Interviewer: The target is an RloB-like protein from Catellatospora coxensis: MRRDDYDAAWAVCDVDSFSVTDAARVAREEGVALVWSNPCFEVWLTMHFDNCTAYVEDARRAEALLKRCLPHWDKANLRFGDFRNGVFEAARRAERLGPDPDNNPSSGVWRIIQAIKSTDADDFAQ

The starting design is a 68-residue minibinder: MSKKKIKYRTILKADKKGNFKAEADEFNSGKILVTVPQKIPDGTTDEEKVEYIDKMLLAGYKFGKKNQ

A model of the two together, with the target as the first chain:
């Protein structure tokens, strides 16, 4: 199985946008690991600024949490500079939330970060 | 929804030589809509690598939001 000559590949998916069962089947066929954010990626982004531990009912709520942290938030104007200082805290917060995709809220993006730091590709295959 | 909504996902790819790319693709079709390649220099710290990765994931997210 080939990843376009890359050693590892991760598909980053929102629980509210995909059937977990269908995405798992497709990812298995592609040889790509799945990483989920429940309900959506805005949980990962919010964790750069603050804990995100209370139940998040939908994407609009997730966006509202992010906008409270980043009041000028606009999908067209996001800058990595706003997130840079929070990356490691986001990973620690995400890991402590418990496993994606089932936990709400959760994000498995910390698994990508851990794999890159360790250079151990086996950790992302789970 | 009454309209077909195209679902986009970000795929991050990495090799052990420091080559990375982020792709936004249309789910199920495999059509690649954008690619953001990155060569991470030799000697880059693990901290810096993590920042590069998070930046690439943000780029994929921004693409998806613009095309919803």
């Amino acid at each position: 199985m080939r990843r376009d000559d890359y050693d590892a590949a991760w598909a980053v998916c929102d629980v509210d946008s995909f059937s977990v069962t269908d995405a798992a089947r497709v990812a298995r066929e592609e040889g790509v690991a799945l990483v989920w954010s429940n309900p959506c990626f805005e949980v990962w982004l919010t964790m750069h600024f603050d804990n995100c531990t209370a139940y998040v009912e939908d994407a609009r709520r997730a966006e509202a949490l992010l906008k409270r942290c980043l009041p000028h938030w606009d999908k067209a104007n996001l800058r990595f500079g706003d997130f840079r200082n929070g990356v490691f805290e986001a990973a620690r917060r995400a890991e402590r939330l418990g496993p994606d995709p089932d936990n709400n809220p959760s994000s498995g993006v910390w698994r990508i970060i851990q794999a890159i730091k360790s250079t151990d590709a086996d950790d992302f295959a789970q | 929804m009454s309209k077909k909504k195209i679902k986009y996902r970000t795929i991050l790819k990495a090799d052990k030589k420091g080559n990375f790319k982020a792709e936004a693709d249309e789910f199920n079709s495999g059509k690649i809509l954008v690619t953001v390649p990155q060569k991470i220099p030799d000697g880059t710290t693990d901290e810096e690598k993590v920042e590069y990765i998070d930046k690439m994931l943000l780029a994929g997210y921004k693409f998806g939001k613009k095309n919803q």

How does it sit?

Designer: Its first strand pairs with the target strand from Asp7 to Val12, while its helix lies across target Trp44, Leu45, Phe80 and Val87. Every structure and outcome here is a computed view of the interface, with nothing measured in a lab.

Interviewer: That's our working design until a mutant improves on it. Binder Asp15 rests on target Tyr6, and binder Leu57 grazes target Phe41 and Val109. What happens with D15H+L57M?

Designer: Predicted binding gets weaker. Met57 settles against those two residues, but His15 has no stable partner, the binder shifts, and its first strand loses several contacts. Either swap could be responsible.

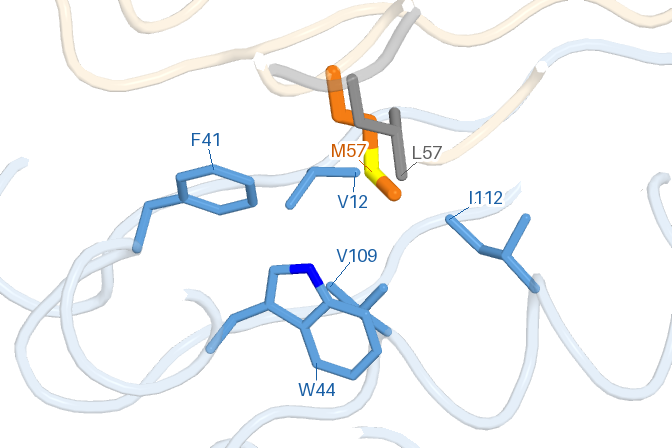
L57M near target Phe41 and Val109, with the old side chain gray, the new one orange and target residues blue. Throughout, dashed lines are the polar contacts of just the one model drawn; the discussion ignores those that don't recur across predictions.

Interviewer: Binder Phe20 touches target Ile116, and binder Lys21 touches target Tyr6. Is F20M+K21L good or bad?

Designer: Neither, in the prediction, so we don't adopt it. Leu21 keeps the tyrosine contact, while Met20 leaves the isoleucine, suggesting some tolerance on this second strand.

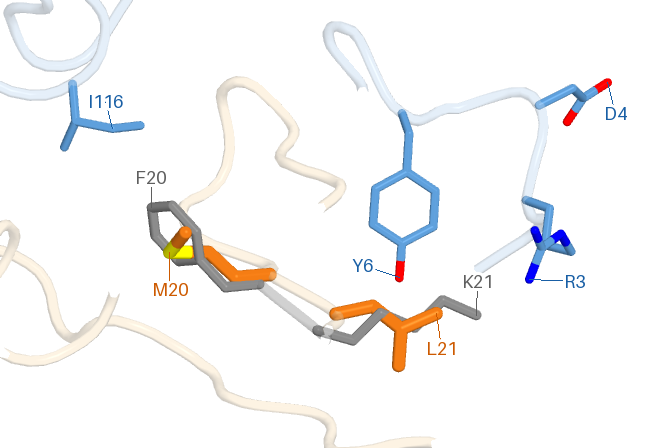
F20M+K21L with target Tyr6 and Ile116.

Interviewer: Binder Ala14 makes backbone bonds to target Asp7 and Ala8, and binder Asp54 hydrogen-bonds to target Trp44 and His48. Up, down or flat after A14K+D54G?

Designer: Predicted binding is down. Lys14 adds a salt bridge to target Asp7, but Gly54 loses both hydrogen bonds. Glycine may also loosen the helix, though the swaps' effects can't be separated here.

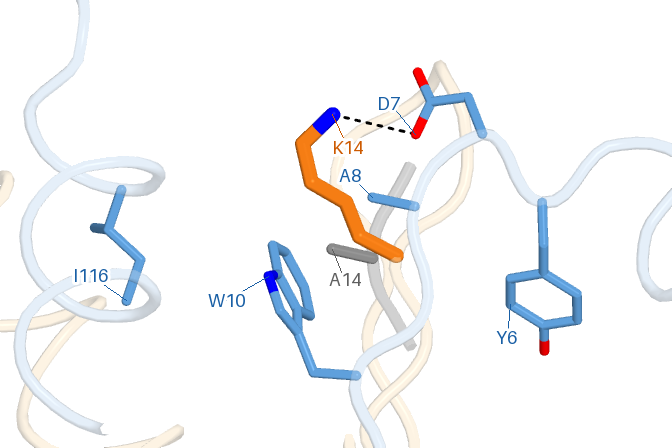
A14K beside target Asp7, Ala8 and Trp10.

Interviewer: Binder Leu58 nestles among target Leu45, Leu78, Phe80 and Phe83. Does L58I help, hurt or leave things neutral?

Designer: It's neutral as modelled, and leucine stays. Isoleucine reaches the same residues, so this hydrophobic patch seems to accept either shape.

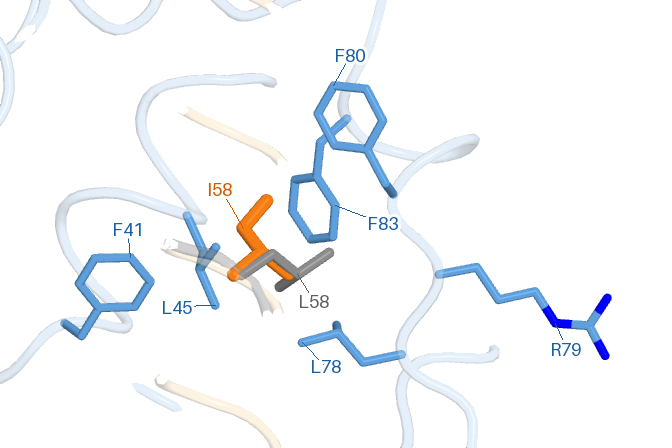
L58I among target Leu45, Leu78, Phe80 and Phe83.

Interviewer: Binder Tyr61 lies against target Phe41, Leu45 and Leu78 and hydrogen-bonds to Glu42, while binder Leu57 makes only glancing contact. Does L57M+Y61E retain, exceed or fall short of the working design's binding?

Designer: It's predicted to fall far short, with no reliable placement of the binder. Replacing an aromatic ring with a negative charge beside target Glu42 is a plausible cause, although Met57 may contribute.

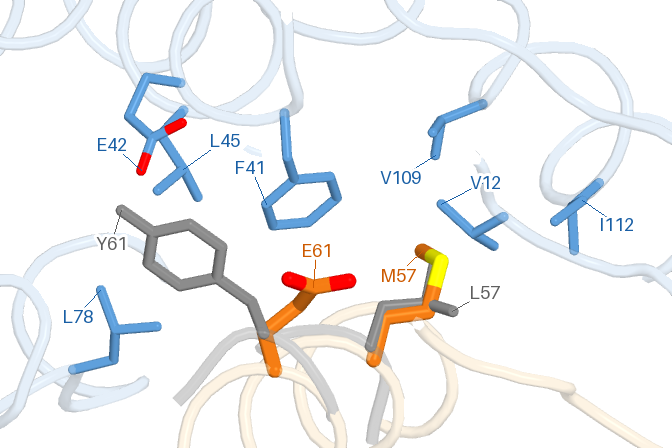
L57M+Y61E with target Phe41, Glu42, Leu45 and Leu78.

Interviewer: Binder Arg9 forms a salt bridge with target Glu30, and binder Asp54 has those hydrogen bonds. What happens with R9V+D54L?

Designer: Binding is expected to weaken. Val9 meets target Ala11, Cys13 and Phe18, and Leu54 meets target Phe80, Phe83 and Val87. That hydrophobic contact apparently doesn't repay the lost polar bonds.

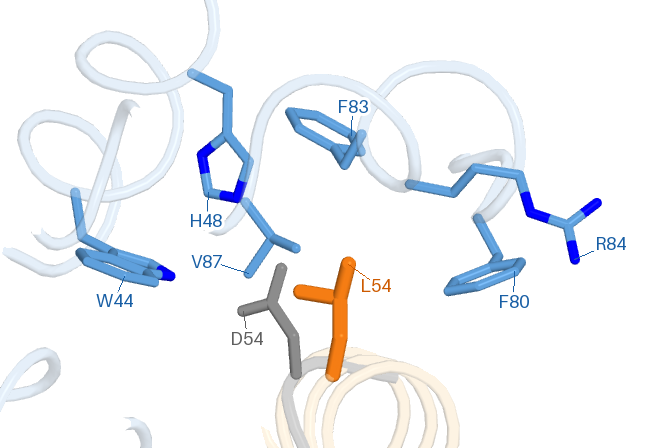
D54L near target Trp44, His48 and Phe80.

Interviewer: Binder Lys13 pairs with target Asp4 and touches Tyr6 and Ala9, while binder Phe20 sits on target Ile116. Good or bad: K13F+F20Y?

Designer: Good for predicted binding, and this becomes the working design. Phe13 gives up the salt bridge but spreads across target Arg2, Arg3, Tyr6 and Ala9. Tyr20 keeps the isoleucine contact. The broader packing may explain the gain, but neither swap can be credited alone.

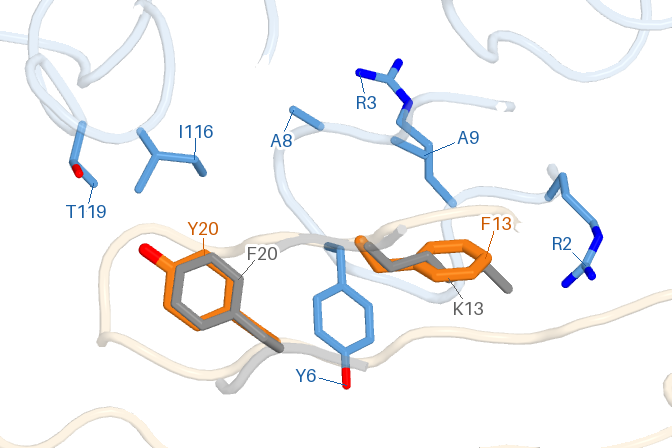
K13F+F20Y with target Arg2, Arg3, Tyr6 and Ile116.

Interviewer: Phe27, in a binder loop, touches target Phe18, Ala23 and Val26. Up, down or flat after F27Y?

Designer: Up, by the prediction, so it joins the working design. Tyr27 stays against target Phe18 and Val26 but leaves Ala23. Its hydroxyl might suit a partly exposed site, though no new hydrogen bond explains the gain.

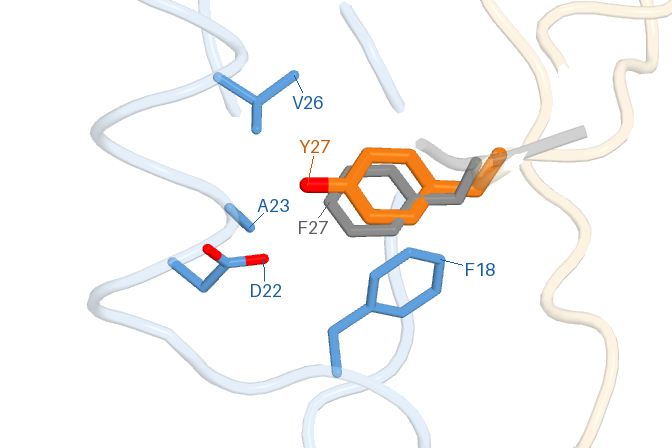
F27Y beside target Phe18, Asp22, Ala23 and Val26.

Interviewer: Binder Ile32, also in a loop, has no lasting target contact. How do you rate I32L?

Designer: It hurts predicted binding badly. Leu32 finds no partner either, and the working design's salt bridge from binder Lys21 to target Asp4 disappears. That hardly explains such a drop; perhaps isoleucine supports the binder's own fold.

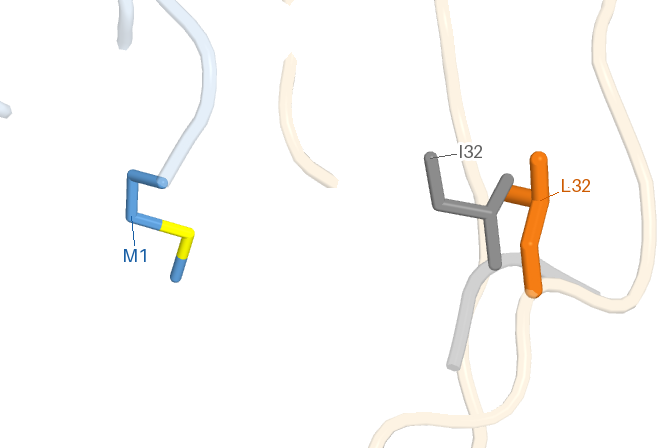
I32L with target Met1.

Interviewer: Binder Lys62 leans on target Leu78 and hydrogen-bonds to its backbone. Does K62S match, beat or trail the working design?

Designer: It trails far behind in the prediction. Ser62 bonds to the backbone of target Lys75 and Leu78 and touches Ala76, but no longer leans on the leucine. Salt bridges to target Glu30 and Asp4 also go. Lysine's length may matter more than hydrogen bonding alone.

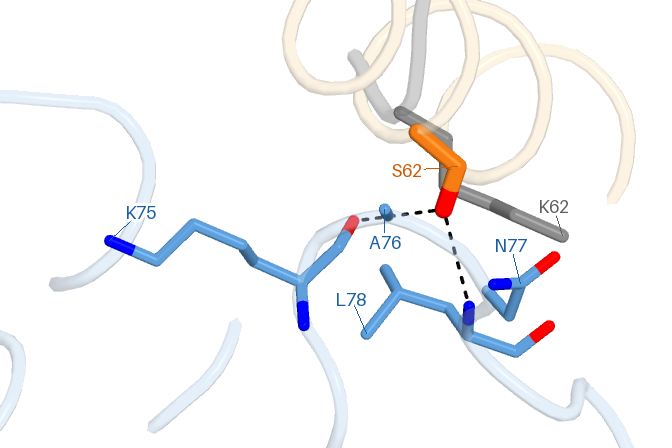
K62S beside target Lys75, Ala76 and Leu78.

Interviewer: Binder Tyr8 brushes target Phe18, and binder Lys55 rests on target Phe80. What happens with Y8M+K55Y?

Designer: Modelled binding gets much weaker. Both new residues keep those contacts, but binder Glu51 and Asp54 lose their packing against target Phe80, and the aspartate also loses its packing on target Trp44. The new ring may crowd its neighbours, though Met8 could matter too.

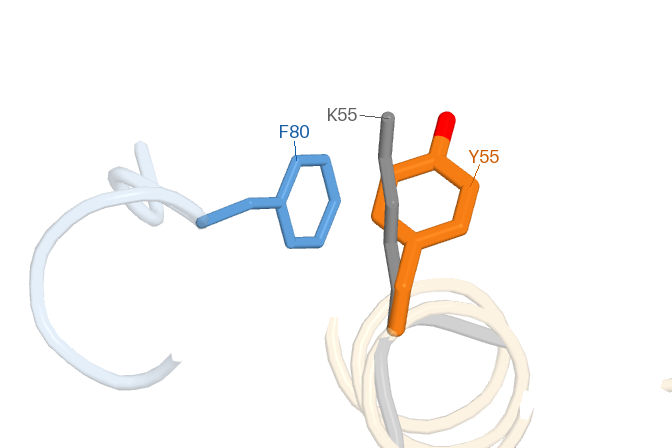
K55Y beside target Phe80.

Interviewer: Binder Ile11 sits on target Ala11, and binder Asn19 skims target Tyr6. Is I11M+N19I good or bad?

Designer: Very bad, as computed. Met11 extends to target Val32, and Ile19 reaches target Ile116, which binder Tyr20 no longer touches. The salt bridge to target Glu30 also goes, so the new contacts seem to come at the expense of existing ones.

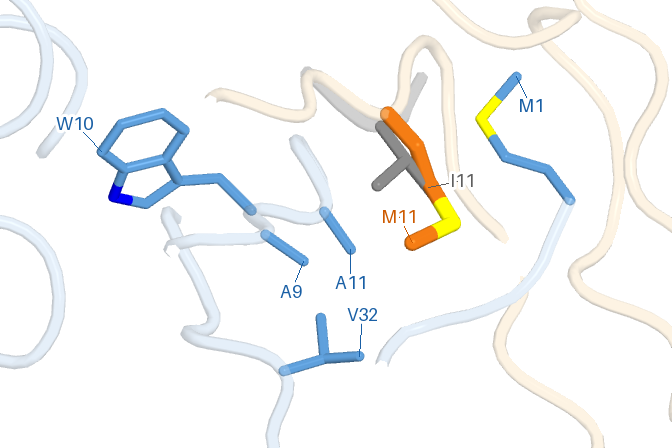
I11M near target Ala11 and Val32.

Interviewer: Binder Leu57 only just reaches target Val12, Phe41, Val109 and Ile112. Up, down or flat after L57H?

Designer: Predicted binding is sharply down. His57 makes fuller contact with target Val12, Phe41 and Ile112, but burying a polar ring among hydrophobic side chains probably costs more than that contact returns.

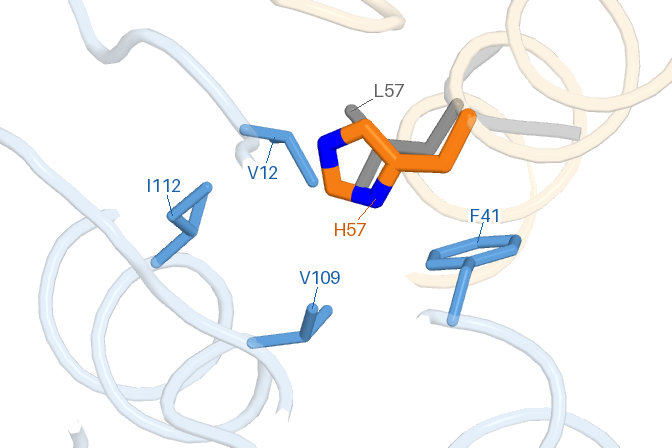
L57H among target Val12, Phe41, Val109 and Ile112.

Interviewer: Besides its backbone bonds, binder Ala14 now tucks against target Trp10 and Phe124. How do you rate A14K alone?

Designer: It hurts a great deal in the prediction. Lys14 keeps the backbone bonds but loses that packing, and binder Lys16 loses its hydrogen bond to target Asp7. The site seems to suit a small side chain, which also fits the earlier mutant carrying this swap.

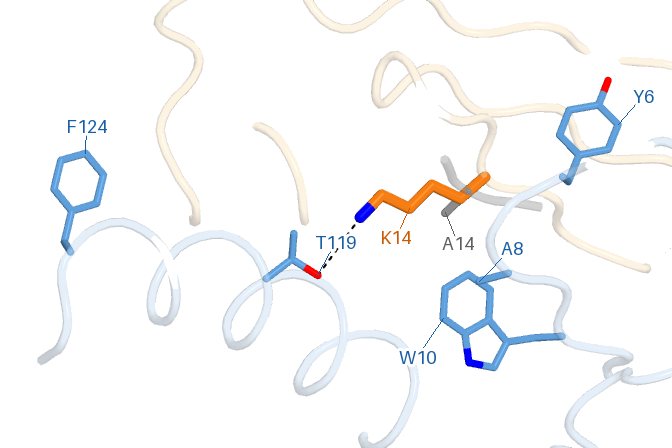
A14K near target Trp10 and Phe124.

Interviewer: Binder Arg9 pairs with target Glu30, and binder Phe13 covers target Arg2, Arg3, Tyr6 and Ala9. Does R9K+F13K retain, exceed or fall short of current binding?

Designer: It's expected to fall far short. Lys9 loses the salt bridge despite keeping the charge. Lys13 bonds to the backbone of target Arg2 but packs against neither arginine. That fits a preference for a ring at binder position 13, without isolating it.

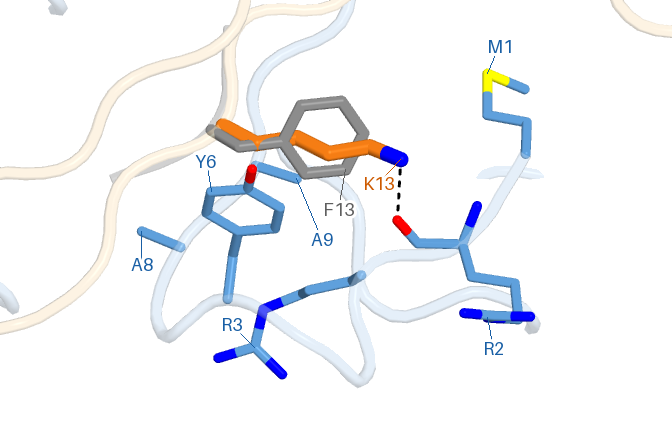
F13K with target Arg2, Arg3, Tyr6 and Ala9.

Interviewer: Binder Thr10 pairs backbones with target Val12, and binder Tyr8 lightly touches target Phe18. What happens with Y8M+T10I?

Designer: Computed binding gets far weaker. Both contacts survive, and although the salt bridge to target Asp4 goes, the contacts don't account for so large a loss.

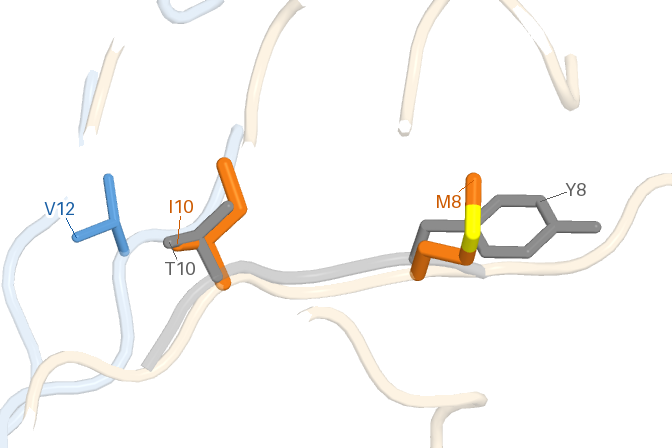
Y8M+T10I with target Val12.

Interviewer: Take binder Thr10 again, opposite target Val12, with binder Asp15, which rests on target Tyr6. Good or bad: T10I+D15S?

Designer: Very bad for predicted binding, though the contacts are essentially unchanged and offer no explanation. Sharing T10I with the previous mutant makes that swap a suspect, but it never appears alone.

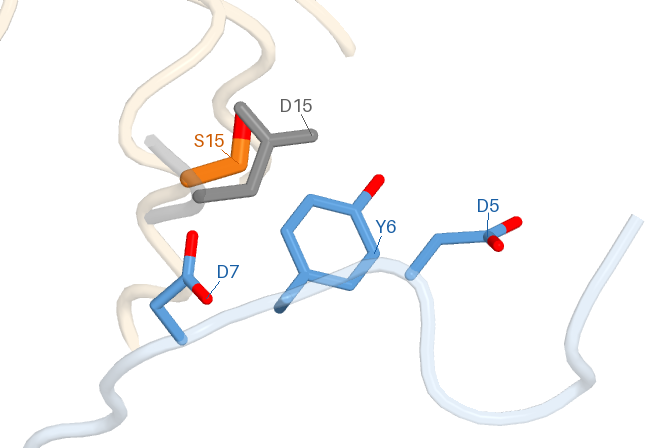
D15S beside target Asp5, Tyr6 and Asp7.

Interviewer: Glu23, on the binder's second strand, has no regular target partner now. Up, down or flat after E23D?

Designer: Far down, as modelled. Asp23 has no partner either, but binder Ile6 gains contact with target Val26 and Ala27, and the salt bridges to target Glu30 and Asp4 vanish. Aspartate is generally a poorer strand former, so it may distort the binder's sheet.

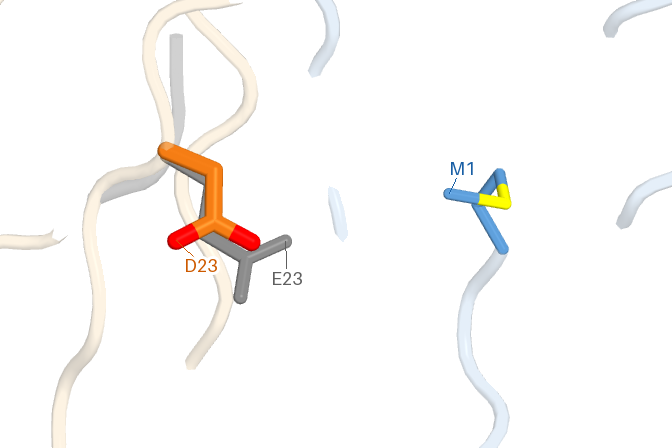
E23D with target Met1.

Interviewer: Binder Asp15 touches target Tyr6, and binder Tyr27 touches target Phe18 and Val26. Does D15S+Y27F help, hurt or neither?

Designer: It hurts predicted binding. Ser15 keeps its contact and Phe27 regains target Ala23, while the salt bridge to target Asp4 is lost. That agrees with the earlier preference for tyrosine, although Ser15 may contribute.

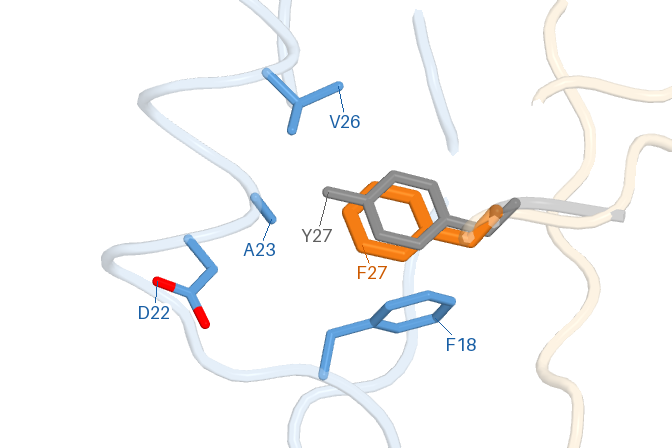
Y27F beside target Phe18, Asp22, Ala23 and Val26.

Interviewer: Which design comes out best overall?

Designer: The one carrying K13F+F20Y+F27Y. It has a confidently modelled interface and is predicted to bind far better than the start: MSKKKIKYRTILFADKKGNYKAEADEYNSGKILVTVPQKIPDGTTDEEKVEYIDKMLLAGYKFGKKNQ

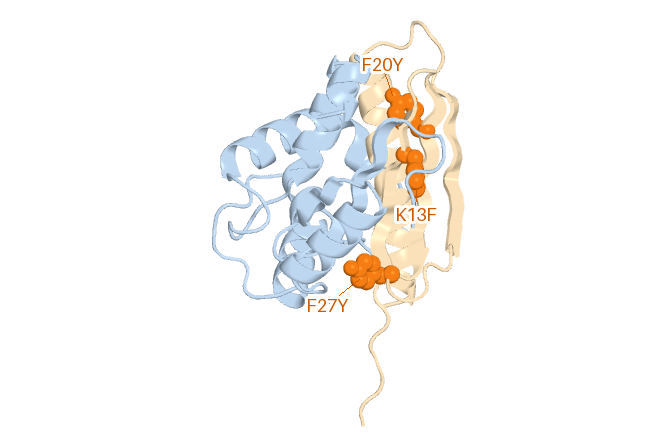
The final complex, with the target pale blue, the binder pale orange and the K13F+F20Y+F27Y side chains as orange spheres.

Interviewer: So what does this target want from a binder?

Designer: The predictions favor a paired strand and a well-seated helix. On the strand, binder positions 10, 12 and 14 supply backbone hydrogen bonds, with a small alanine at 14 against target Trp10 and Phe124, and arginine at 9 reaching target Glu30. They also favor tyrosine at binder position 27, against target Phe18 and Val26, and binder Phe13 and Tyr20 taken together.

On the binder's helix, the favored pattern is aspartate at 54 for target Trp44 and His48, leucine at 57, and leucine or isoleucine at 58 for the hydrophobic patch. Binder Tyr61 combines packing with a hydrogen bond to target Glu42, and binder Lys62 has the length to lie along target Leu78.

The predictions argue against putting polar groups into the hydrophobic patch, enlarging binder Ala14, or trading established polar bonds for extra packing. They also call for care away from the interface, since swaps as mild as I32L and E23D are expected to weaken binding greatly.